Changing side chains on a minibinder for a YqgF/RNase H-like protein

The starting design was a 90-residue helical minibinder, modelled against a YqgF/RNase H-like domain-containing protein from Bacteriovoracales.

Target sequence: MLDFINYPNFQKFKNKNMLAIDFGAKVIGLAAFCPGREPFPIGRGRIVNTGMDKFLEELALIVEDDFIEVIIFGVPYLVDGGETEKTREMRNKFNRVKEKFPDIEVIEQDETLTTSAAKERMLNSAQYNFQVDLKKIDEVAAIIILEDFIRKT

Starting design: QVSVELLAEKLKAKVQKRLGKGNERAQKRAALANEVLDEAAKSARPGEPAEKAIDRAVAYFRERTPEEFDRFLDGLRGAFLIVELEELER

All structures and binding effects here were computed, and none was measured.

The binder sat across a target helix spanning L61 to D66 and the loops nearby. Its V15, R18, F72, L76 and A79 gathered around the target's F67. From its second helix, R25 and R29 reached an acidic patch, target E64 and D65, while its fourth helix ran past target R44, R37 and N15.

The first mutant was L6F, in helix 1, where the leucine had no lasting contact with the target. It was predicted to outperform the starting design and became the running best. The phenylalanine made no lasting contact either, so the interface did not explain the gain.

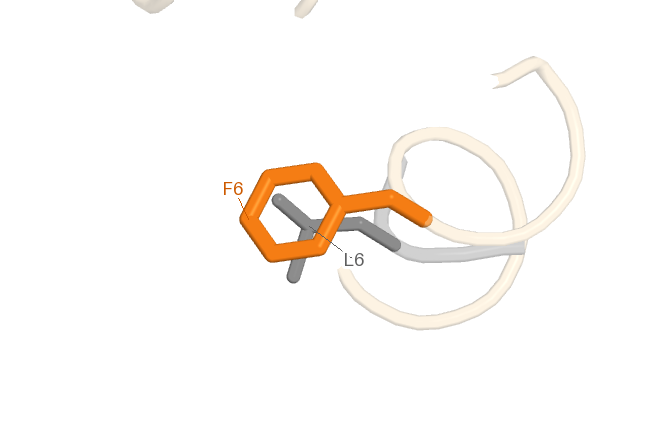
L6F, with no target residue near enough to draw; close-ups show old side chains in gray, new ones in orange and target residues in blue. Throughout, dashed lines are the polar contacts of just the one model drawn; the text goes by what most predictions agree on, which may be fewer bonds.

N23S changed a loop asparagine that had no regular partner on the target. Predicted binding seemed about level with the running best, and the change was not kept. The serine only grazed target E64, apparently too lightly to matter.

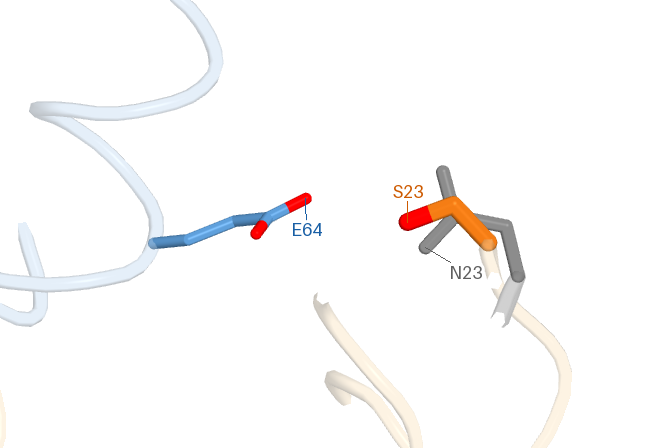
N23S beside target E64.

A30L enlarged a helix 2 alanine that did not engage the target. This mutant was a stronger predicted binder and took over as the running best, now carrying L6F and A30L. The leucine also stayed off the target. It may have firmed up the binder's own fold, but the contacts offered no explanation.

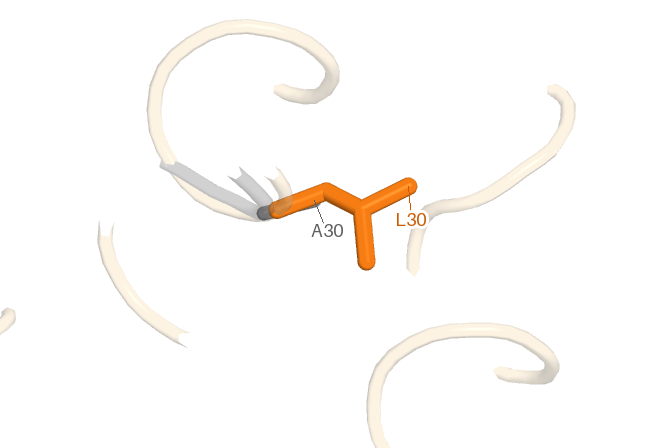
A30L, with no target residue within drawing range.

R18H and R29I came together. In helix 1, R18 had hydrogen-bonded to the backbone of target V63 and I68 and leaned on F67, while R29 had formed a salt bridge with target D65. The modelled grip loosened sharply, and the pair was dropped. The mutant could not be placed reliably on the target. Histidine lacks arginine's reach and isoleucine its charge, so either change could have been responsible.

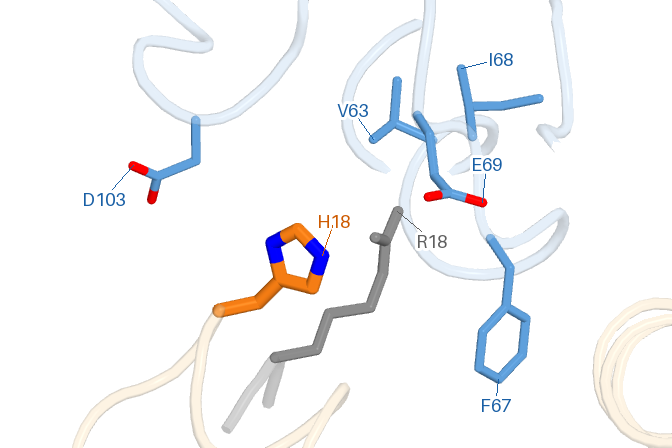
R18H, overlaid on the earlier pose, near target V63, F67, I68 and E69.

R29A changed just the arginine that paired with target D65. The predicted grip was far looser than before, so the arginine stayed. No trustworthy bound arrangement emerged. Neither alanine nor isoleucine can offer a positive charge to D65, which suggested that losing this salt bridge could have been enough to explain the previous mutant too.

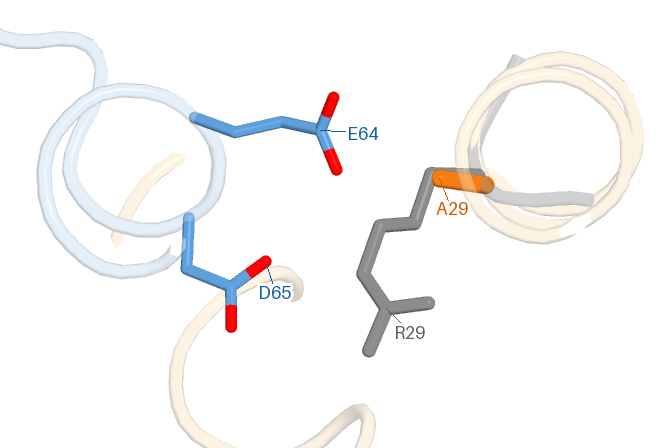
R29A, overlaid on the earlier pose, with target E64 and D65.

F72N replaced a helix 4 phenylalanine that rested against target D65 and F67. The model indicated that this likely diminished binding a great deal, and it was discarded. The binder's position became uncertain. A small, polar asparagine probably could not cover F67 as a broad aromatic ring had.

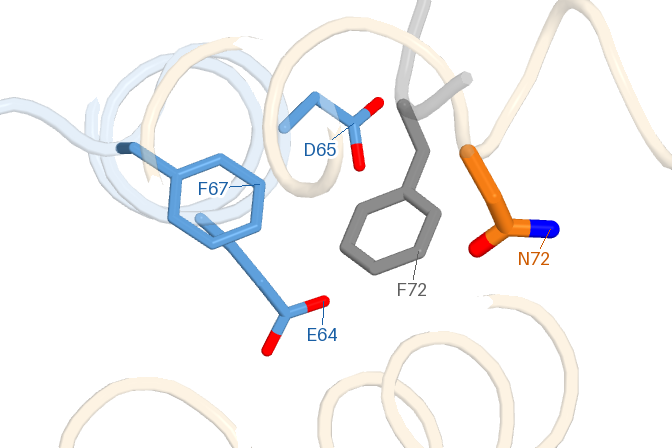
F72N, overlaid on the earlier pose, with target E64, D65 and F67.

R25N shortened the arginine that lay against target L61 and formed salt bridges with E64 and D65. It fell far short of the running best in the prediction and was set aside. The model found no dependable placement for it. Arginine combines a long, partly greasy stem with a positive tip, a good match for a leucine next to acids, and asparagine has neither feature.

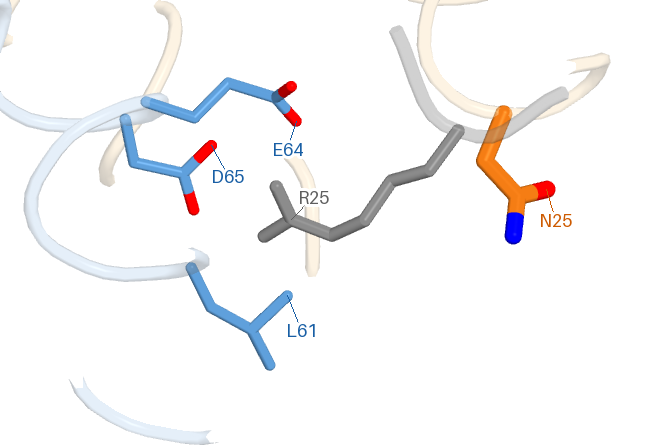
R25N, overlaid on the earlier pose, facing target L61, E64 and D65.

R71Y altered a helix 4 arginine that touched target R44 and D65, with its positive charge close to that of R44. Computed binding came out far weaker than for the running best, so R71 remained. The tyrosine still lay against R44 but no longer met D65, and further along the helix the binder's E89 lost a hydrogen bond to target N15. Arginine's fit beside the acidic D65 was probably worth more than relief from the neighbouring like charge.

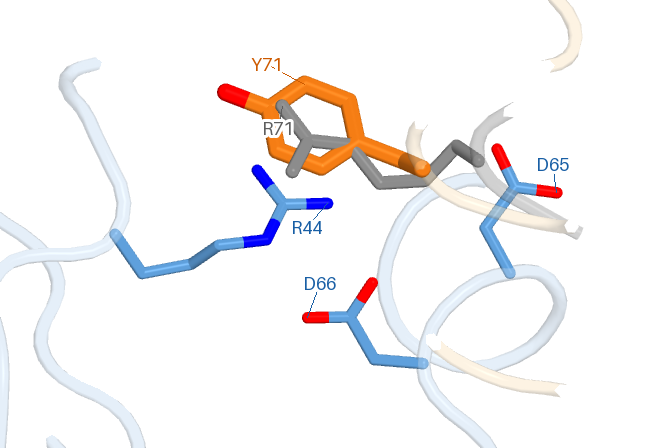
R71Y among target R44, D65 and D66.

E89R reversed a charge near the end of helix 4. In the running best, this glutamate formed a salt bridge with target K14 as well as the hydrogen bond to N15. The mutant was a weaker predicted binder and was not adopted. The arginine only brushed N15, and the salt bridge was gone, as expected for a positive side chain facing a lysine.

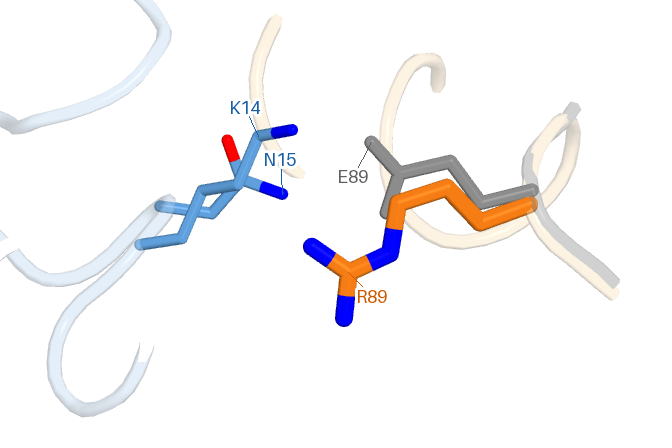
E89R with target K14 and N15.

L76K put a lysine in place of a helix 4 leucine that pressed against target F67. The computed grip slackened greatly, and the leucine was retained. No convincing complex was modelled. The likely cause was the loss of a snug hydrophobic partner for F67, perhaps compounded by having to bury a charge.

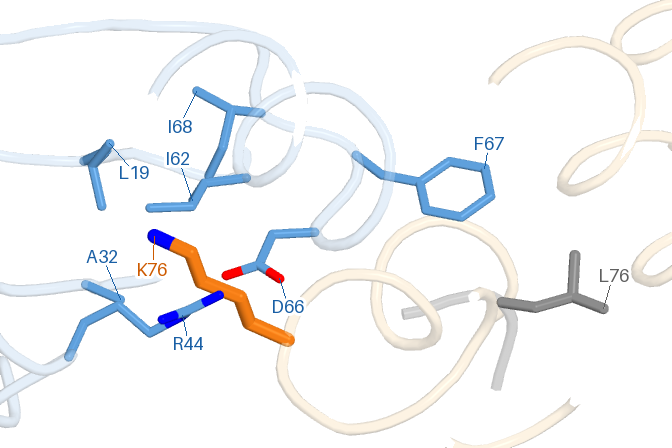
L76K, overlaid on the earlier pose, near target residues including I62, D66, F67 and I68.

E89D shortened the glutamate that met target K14 and N15. The modelled grip was about as tight as before, and the running best stood. Aspartate kept the salt bridge to K14 but not the hydrogen bond to N15. Taken with E89R, this suggested that the negative charge mattered more than the hydrogen bond.

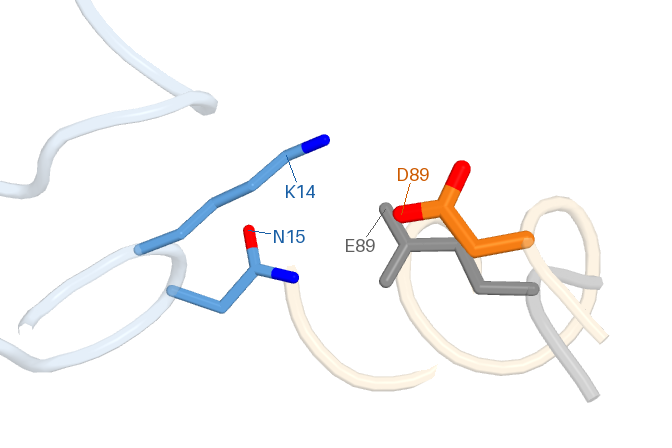
E89D with target K14 and N15.

L76A trimmed the leucine beside target F67 to a methyl group. According to the model, this likely weakened binding severely, and it was not carried forward. The binder had no well-defined place on the target. Since alanine brings no charge, this result and L76K together pointed to a need for hydrophobic bulk here.

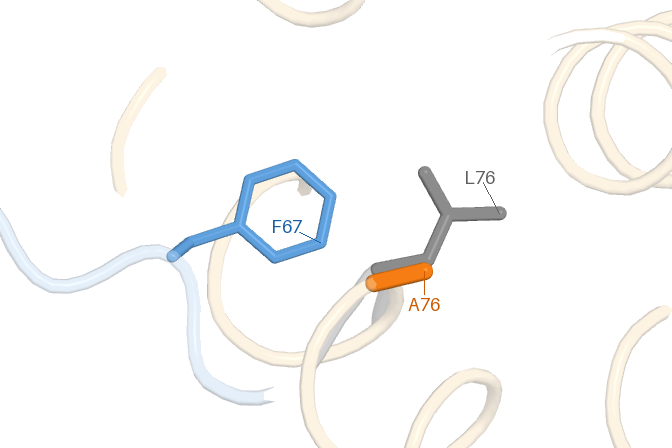
L76A, overlaid on the earlier pose, beside target F67.

R18W was paired with I82D. R18 had bonded to the backbone of target V63 and I68 alongside F67, and I82, in helix 4, had nestled against target N15 and C34. The pair was predicted to underperform the running best by a wide margin and was dropped. How it would sit was unresolved. Tryptophan cannot reproduce arginine's spread of hydrogen bonds, and aspartate puts a charge where a greasy side chain had been, but their effects could not be separated.

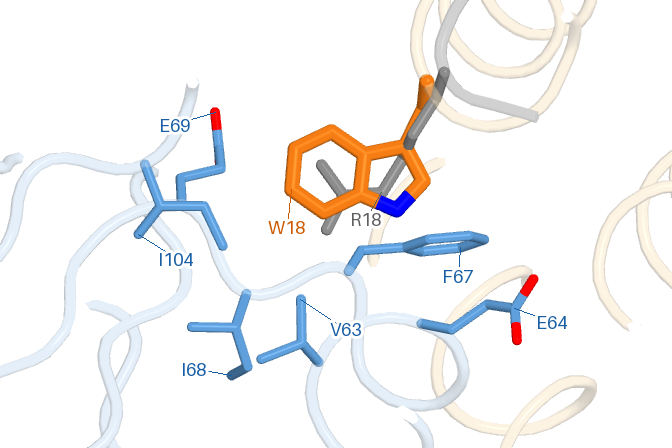
R18W near target V63, E64, F67, I68 and E69.

R25Y and L85F introduced aromatic rings. R25 had met target L61, E64 and D65, while L85, in helix 4, had rested on target R37. Predicted binding was much weaker than for the running best, and neither change was kept. The model gave no reliable docked position. Like asparagine, tyrosine removed the charge facing the acidic patch, which could have sufficed, so the effect of L85F remained unknown.

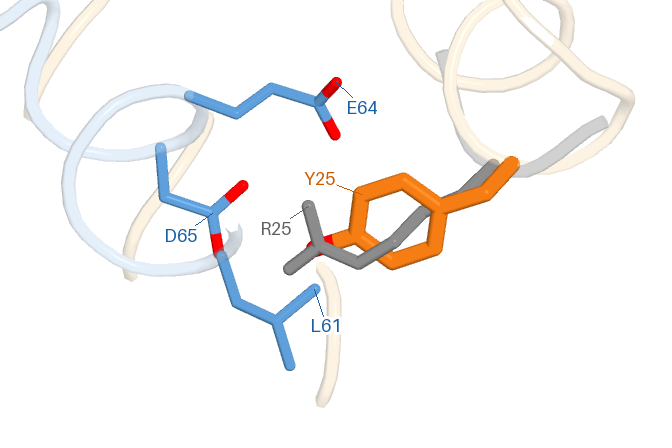
R25Y, overlaid on the earlier pose, facing target L61, E64 and D65.

F6L was combined with A79M. The first restored the original leucine where phenylalanine had no lasting target contact, and the second lengthened a helix 4 alanine touching target F67. This mutant was a stronger predicted binder and became the running best. L6 remained off the target, and M79 lay against F67. The binder's L81 now touched target R37, and its R77 no longer sat near that residue's like charge. Fuller coverage of F67 and a better fit around R37 were plausible reasons, though neither change was tested alone in this background.

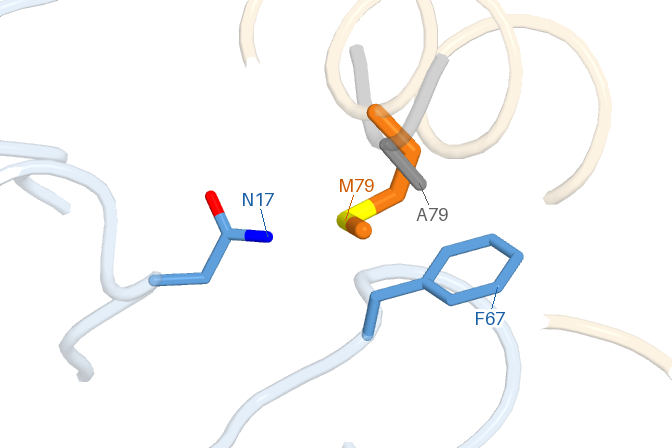
A79M with target N17 and F67.

That mutant was the best overall. It differed from the start only by A30L and A79M, and was predicted to bind far better, with a confidently modelled interface.

Final design: QVSVELLAEKLKAKVQKRLGKGNERAQKRLALANEVLDEAAKSARPGEPAEKAIDRAVAYFRERTPEEFDRFLDGLRGMFLIVELEELER

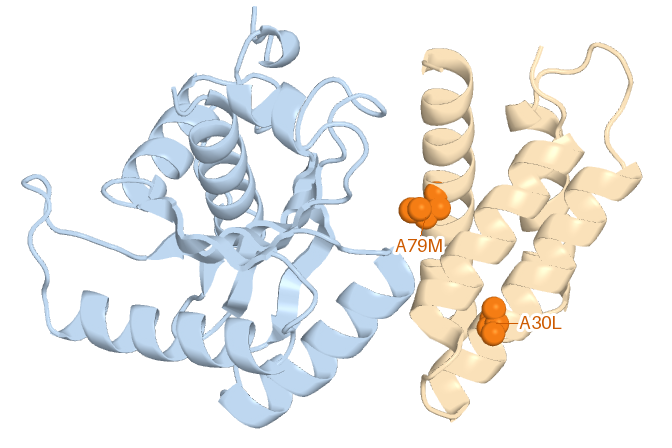
The whole final complex, with the target in pale blue, the binder in pale orange and the side chains that differ from the start as orange spheres.

For this target, the predictions favored surrounding F67 with sizeable hydrophobic side chains: phenylalanine at binder position 72, leucine at 76 and possibly methionine at 79. They also favored arginines at binder positions 25, 29 and 71 along the target's acidic stretch from E64 to D66, and an acid of either length at 89, facing target K14. The binder's R18, I82 and L85 were only changed in pairs, so the case for keeping them rested mainly on their modelled contacts. The changes to avoid, by these predictions, were shrinking the side chains around target F67 or making them polar, neutralizing the arginines at the acidic patch, and pointing a positive charge at target K14.